The target is a HEAT repeat domain-containing protein from Streptomyces.

Target sequence: MEYQKPELVTAEKAAVIFGSGQPREISETLIAASLNLQDREWVEKWLIHFTSHPDSDVRRAAALALGHLARLHRQVSREAVEAVRRLRDDQSLAGAAADALEDVEIFTREP

Starting minibinder sequence: MLEYLLGGEDEEELKEAVRKILKNEELKNYYFRRFKQYYVYLKGMTEEEAEELFEEEIEEILS

Here is the predicted structure of the unmutated complex.
Amino acid sequence: MEYQKPELVTAEKAAVIFGSGQPREISETLIAASLNLQDREWVEKWLIHFTSHPDSDVRRAAALALGHLARLHRQVSREAVEAVRRLRDDQSLAGAAADALEDVEIFTREP
Amino acid sequence: MLEYLLGGEDEEELKEAVRKILKNEELKNYYFRRFKQYYVYLKGMTEEEAEELFEEEIEEILS
């Protein structure tokens, strides 16, 4: 039986990987952080940063992370939403961006 | 991955969430689409492999 859950990550380990990791490591770590770390704003700053990464899989991971944060925390910043919205210009990422933005609409509500 | 998408706190909440998606094809497709974003488009799995894994994860949760 193959088990493929995202790895458990600490903020300290994630920061090291974000600073010096390869694109695949960054992508996996951003997903794991969005699912497992409680500090939404900290994860948001990284995902925003990675929406401009030259590697498209890193940018895809940033879009996925936004959807996870919206679903789990019921709140995301406008800056994060705008960063992912811009990814729609890349046709290869448009589906991932649209899914994440749909999750923002579904799970976050203005007071 | 499916456990993370469903968000259940314990085994019984996860089983109930799975039962709901089995009764509602649109809801099942919502979760499957996000499952594919991770496994197909990020991890490089084929769509067929991802569908098989999705059904296996459903069965595992219900077991």
């Amino acid at each position: 039986m193959e088990y493929q859950k995202p790895e458990l990550v600490t903020a300290e380990k994630a920061a090291v990987i974000f600073g010096s990791g390869q694109p695949r490591e960054i992508s996996e770590t951003l997903i794991a952080a969005s699912l497992n770390l409680q500090d939404r704003e900290w994860v948001e700053k990284w995902l925003i940063h990675f929406t401009s990464h030259p590697d498209s899989d890193v940018r895809r991971a940033a879009a996925l992370a936004l959807g996870h944060l919206a679903r789990l925390h019921r709140q995301v910043s406008r800056e994060a939403v705008e960063a992912v919205r811009r990814l729609r210009d890349d046709q290869s990422l448009a589906g991932a961006a649209a899914d994440a933005l749909e999750d923002v609409e579904i799970f976050t509500r203005e007071p | 991955m499916l456990e993370y998408l469903l968000g259940g706190e314990d085994e019984e909440e996860l089983k109930e969430a799975v039962r709901k998606i089995l009764k509602n094809e649109e809801l099942k497709n919502y979760y499957f689409r996000r499952f594919k974003q991770y496994y197909v488009y990020l991890k490089g799995m084929t769509e067929e492999e991802a569908e098989e894994l999705f059904e296996e994860e459903i069965e595992e949760i219900l077991s």

All structures and binding effects described here are computed predictions, not experimental measurements.

What does E3R, in the binder's first helix, do?

Predicted affinity is essentially unchanged, and the starting design remains the baseline. Glu3 forms a salt bridge with target Lys5, whereas arginine finds no lasting partner, which suggests that this bridge contributes little.

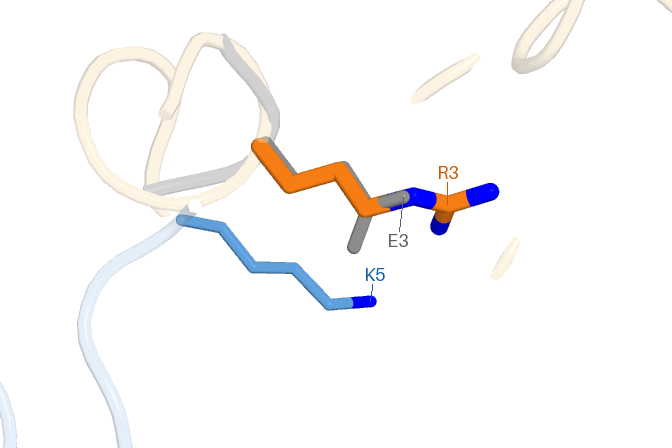
E3R beside target Lys5, with the old side chain in gray, the new one in orange and the target in blue. Dashes in these pictures mark polar contacts in a single prediction; a bond that most other predictions lack is treated as absent in the text.

How does Q37I, in the third helix, fare?

It is expected to be a much weaker binder. Gln37 rests against target Leu64 and Ala96 and hydrogen-bonds to Asp99, while the isoleucine variant cannot be placed reliably on the target. A short, branched side chain unable to hydrogen-bond may suit this spot poorly.

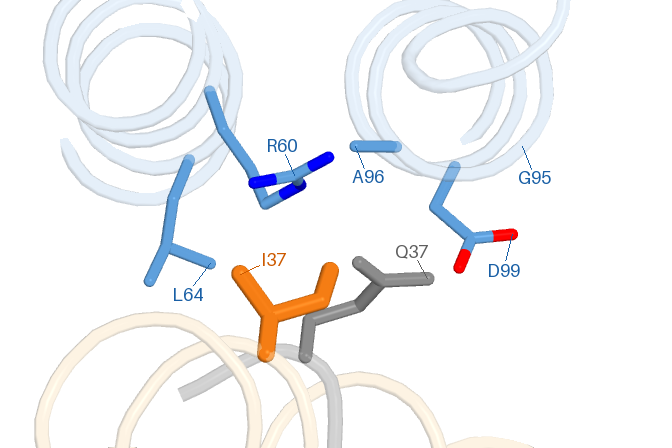
Q37I with target Arg60, Leu64, Gly95, Ala96 and Asp99.

What about Q37W at the same position?

Predicted affinity increases, and this variant becomes the baseline. Tryptophan keeps glutamine's contacts, including the hydrogen bond to target Asp99, and also reaches target Arg60 and Gly95. Its broad ring probably helps by covering more surface while still offering an NH donor. Elsewhere, binder Tyr30 settles against target Asp103, and binder Leu42 trades target Asp57 and Arg60 for Glu28.

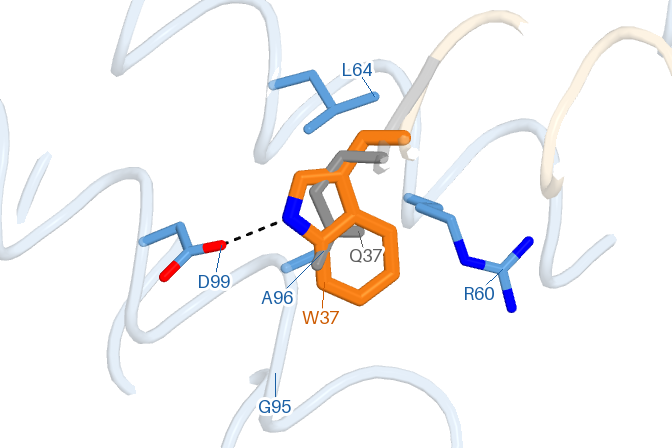
Q37W with target Arg60, Leu64, Gly95, Ala96 and Asp99.

What comes of L5M, in the first helix?

It brings a predicted gain and is carried forward. Both residues make a backbone hydrogen bond to target Arg71, and binder Tyr4 loses its own bond to that arginine, so the contacts do not explain the improvement.

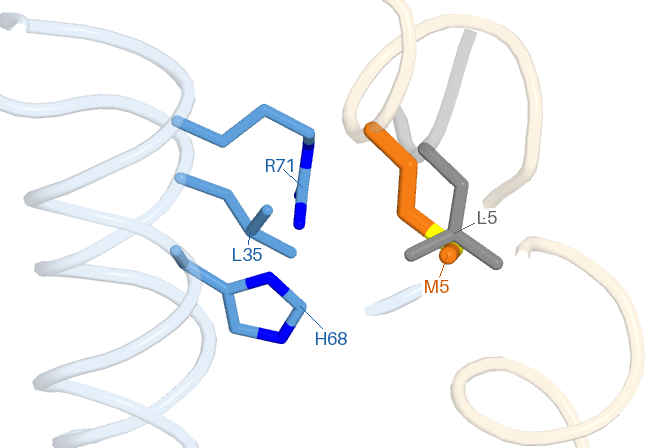
L5M near target Leu35, His68 and Arg71.

What happens when W37Q restores the original glutamine?

The variant ranks far worse. Glutamine still meets target Leu64 and Ala96 but gives up Arg60, Gly95 and, this time, the hydrogen bond to Asp99. Binder Leu42 also swings from target Glu28 back to Asp57. Tryptophan's wider coverage appears to matter with binder Met5 present too, and Trp37 stays.

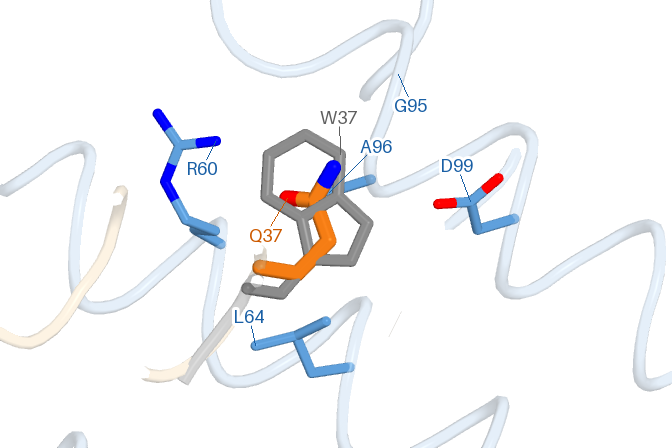
W37Q with target Arg60, Leu64, Gly95, Ala96 and Asp99.

How does the design respond to Y39D, in the third helix?

Predicted affinity decreases sharply. Tyr39 lies against target Gln4 and hydrogen-bonds to its backbone, in the loop near the target's N terminus. With aspartate, no dependable binding arrangement emerges, perhaps because a short, charged group cannot replace the ring and its reach.

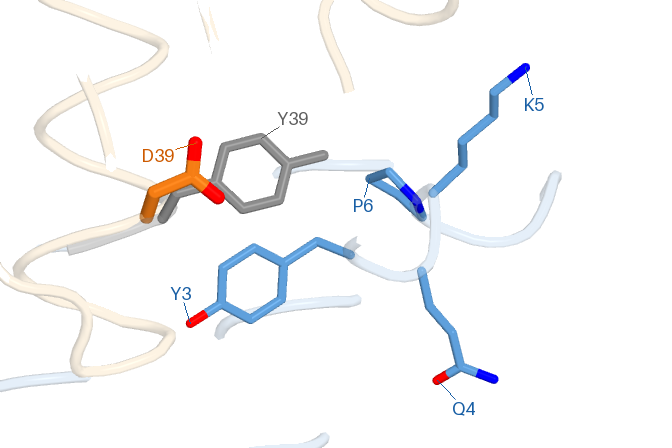
Y39D near target Tyr3, Gln4, Lys5 and Pro6.

And with an uncharged residue there, in Y39N?

This is also a much poorer predicted binder. Tyrosine's contacts with target Gln4 again give way to an uncertain placement. Since asparagine is neutral, charge alone cannot explain both results, and the missing tyrosine is the likelier cause.

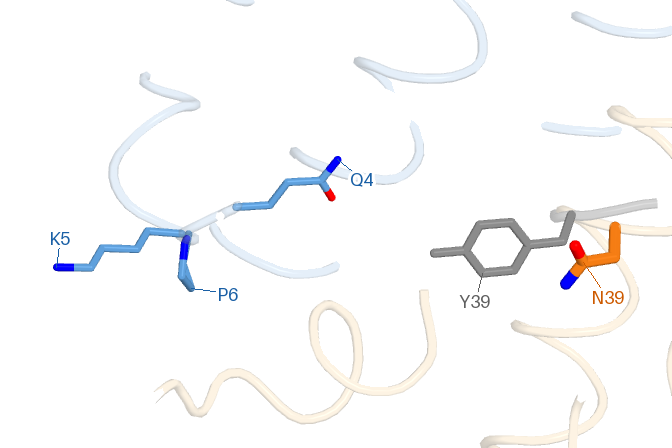
Y39N near target Gln4, Lys5 and Pro6.

What is the effect of M1L, at the binder's N terminus?

The result is a predicted loss, so Met1 stays. Methionine touches both Pro6 and Leu35 of the target, but leucine retains only Pro6. The longer, unbranched chain seems better able to span this nonpolar patch.

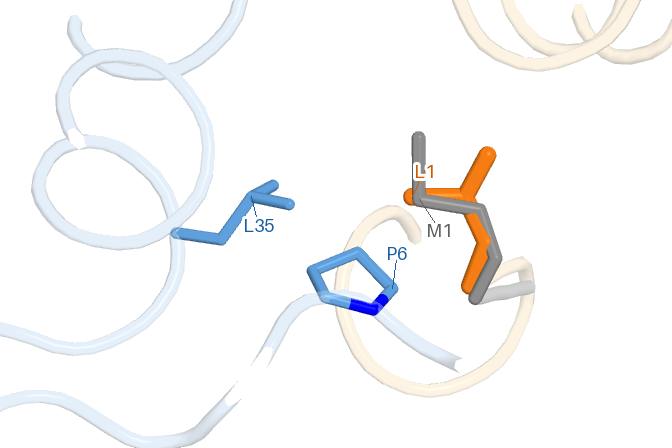
M1L with target Pro6 and Leu35.

Where does M5W rank?

It ranks far worse than the baseline. Met5 makes a backbone hydrogen bond to target Arg71, whereas the tryptophan variant has no trustworthy modelled position. As leucine and methionine are both accommodated, the double ring may be too bulky here.

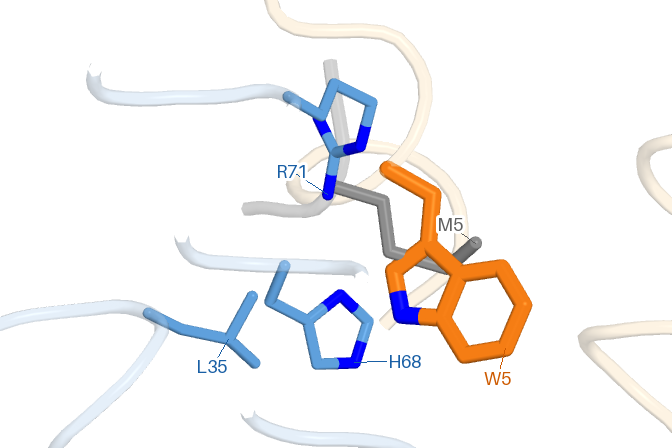
M5W near target Leu35, His68 and Arg71.

What does Y4Q, one residue earlier in that helix, change?

The variant is expected to be a stronger binder and becomes the baseline. Tyr4 leans on target Lys5, Pro6 and Leu35. Glutamine lets go of Lys5, keeps the other two, and adds hydrogen bonds to target Asn36 and the backbone of Pro6. Its amide can both donate and accept, which plausibly suits these polar groups. Binder Met5 also now nestles against target His68 and Arg71, which may contribute.

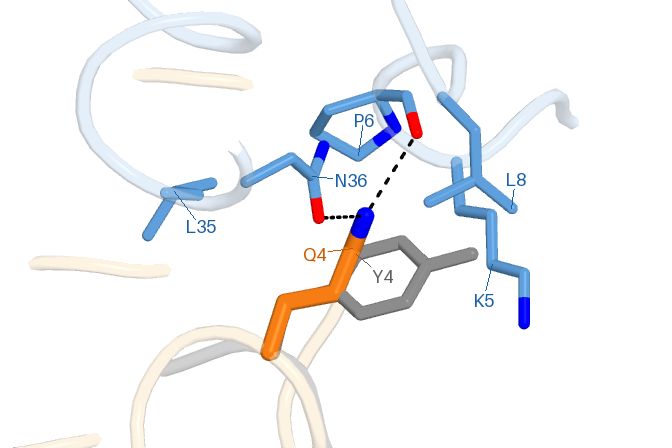
Y4Q with target Lys5, Pro6, Leu8, Leu35 and Asn36.

How does K43N, in the third helix, compare?

It ranks about level with the baseline and is not kept. Lys43 lies against target Glu28 and forms a salt bridge with it, but is also close to the positive charge of target Arg24. Asparagine instead hydrogen-bonds to Arg24. The new bond and relief from repulsion may offset the lost bridge.

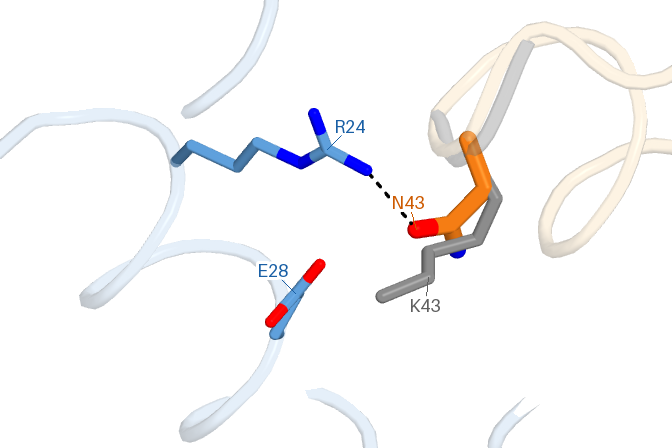
K43N with target Arg24 and Glu28.

What if W37Y swaps one aromatic residue for another?

It gives a poorer predicted binder. Tyrosine keeps the hydrogen bond to target Asp99 and sits against that residue, Leu64 and Ala96, but misses target Arg60 and Gly95. A single ring with a donor apparently does only part of tryptophan's job.

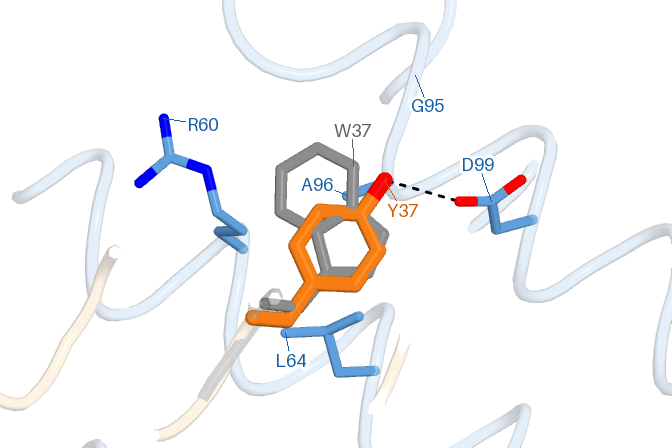
W37Y with target Arg60, Leu64, Gly95, Ala96 and Asp99.

What follows from E49I, in the fourth helix?

A large predicted loss follows. Glu49 only grazes target Tyr3, and isoleucine only grazes target Met1, so the local contacts explain little. Farther away, binder Glu60 gains a salt bridge with target Lys5, while binder Met1 and Lys43 lose their close fit with target Leu35 and Glu28, respectively. The effect may therefore be indirect.

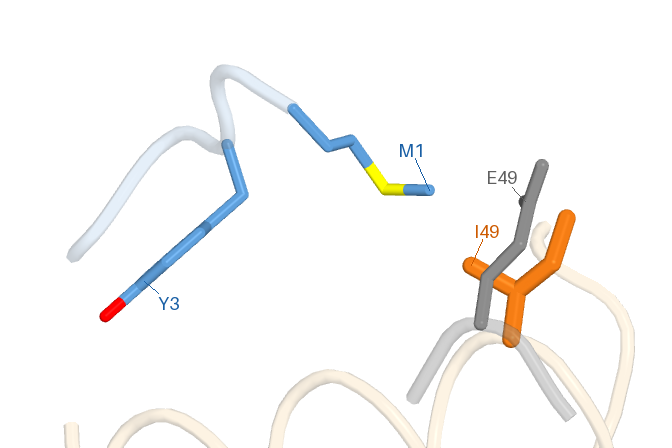
E49I near target Met1 and Tyr3.

How does a nonpolar replacement, Y39I, perform?

Predicted affinity decreases steeply. In this baseline Tyr39 merely brushes target Gln4, Lys5 and Pro6. Isoleucine engages target Tyr3, as do binder Met1, Tyr38 and Glu57. Meanwhile, packing is lost between binder Met5 and target His68 and Arg71, and between binder Lys43 and target Glu28. Together with the aspartate and asparagine variants, this suggests that Tyr39 supports the wider interface despite its light contact.

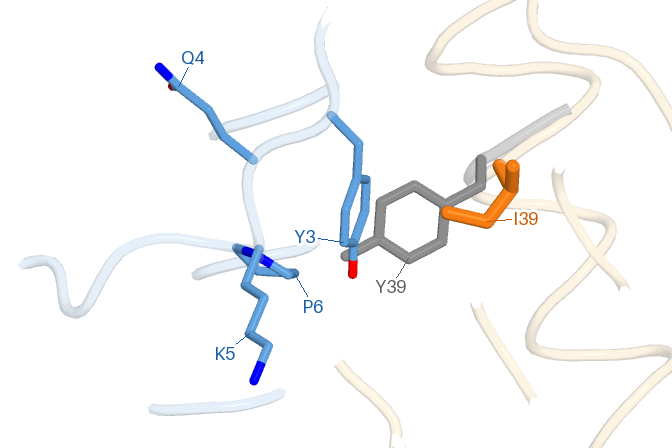
Y39I near target Tyr3, Gln4, Lys5 and Pro6.

What does W37Q do now that the binder carries Gln4?

Once more, the variant is expected to be a much weaker binder. Of tryptophan's target partners, glutamine keeps only Leu64, and binder Met5 no longer rests against target Arg71. The edits in the first helix do not seem to make Trp37 dispensable.

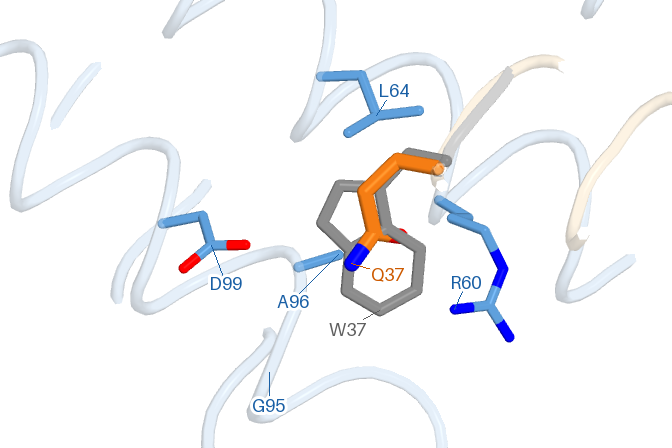
W37Q with target Arg60, Leu64, Gly95, Ala96 and Asp99.

How does L42P, in the third helix, turn out?

It ranks far worse. Leu42 lies against target Ser27 and Glu28, whereas proline meets target Asp57 and the binder shifts. Binder Tyr38 picks up target Leu64 and His68, and binder Tyr41 meets target Arg60. However, binder Met1 leaves target Pro6 and Leu35, and binder Gln4 loses its hydrogen bond to Pro6. Proline lacks a backbone NH and probably distorts the helix.

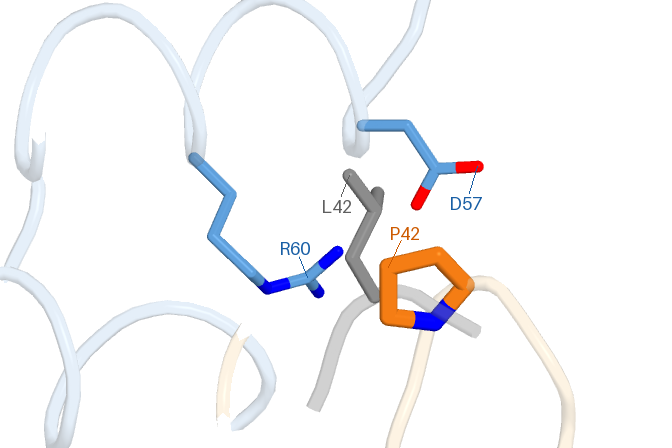
L42P with target Asp57 and Arg60, the old binder superimposed on the new pose.

What is the result of Y30Q, earlier in the same helix?

It produces a large predicted loss, and Tyr30 stays. Tyrosine presses against target Asp103 and hydrogen-bonds to it, while glutamine only skims target Glu102, Asp103, Ile106 and Phe107. Binder Met5 also loses its hold on target Arg71. The rigid ring may position a donor at Asp103 in a way that the shorter, flexible amide cannot.

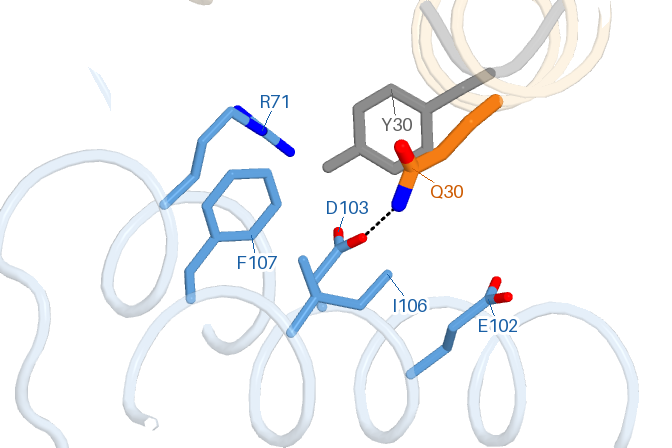
Y30Q with target Arg71, Glu102, Asp103, Ile106 and Phe107.

Which design ranks best overall?

It combines Y4Q, L5M and Q37W. It is expected to be a much stronger binder than the starting design, and its interface is predicted with confidence.

Final sequence: MLEQMLGGEDEEELKEAVRKILKNEELKNYYFRRFKWYYVYLKGMTEEEAEELFEEEIEEILS

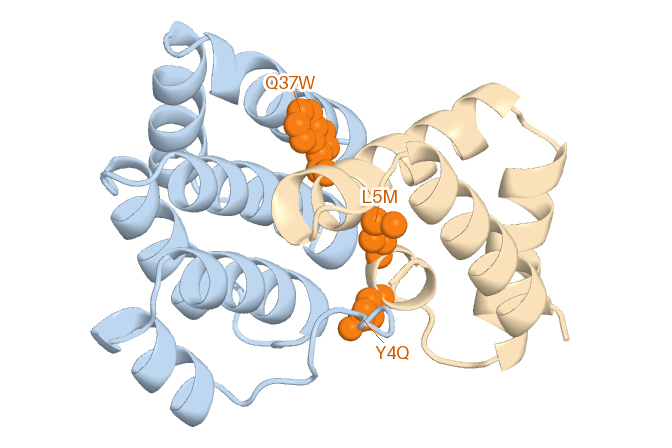
The final complex, with the target in pale blue, the binder in pale orange and the side chains changed by Y4Q, L5M and Q37W as orange spheres.

What does this target want from a binder?

In the binder's third helix, the predictions favor a broad aromatic donor at position 37: tryptophan covers target Arg60, Leu64, Gly95 and Ala96 while bonding to Asp99. They also favor Tyr30 against target Asp103, Tyr39 beside the target's N-terminal loop, and a helix-compatible leucine at 42. Binder Arg33 and Arg34 pair with the target's acidic Asp99, Glu102 and Asp103, and binder Tyr38 meets target Pro6 and Ile31, though no variant tests these positions.

At the binder's N terminus, the predictions favor flexible methionines at positions 1 and 5, and a glutamine at 4 that hydrogen-bonds to target Asn36 and the Pro6 backbone. The salt bridges of binder Glu3 and Lys43 appear replaceable. The predictions disfavor smaller residues at binder positions 30, 37 and 39, leucine at 1, tryptophan at 5, proline at 42 and isoleucine at 49.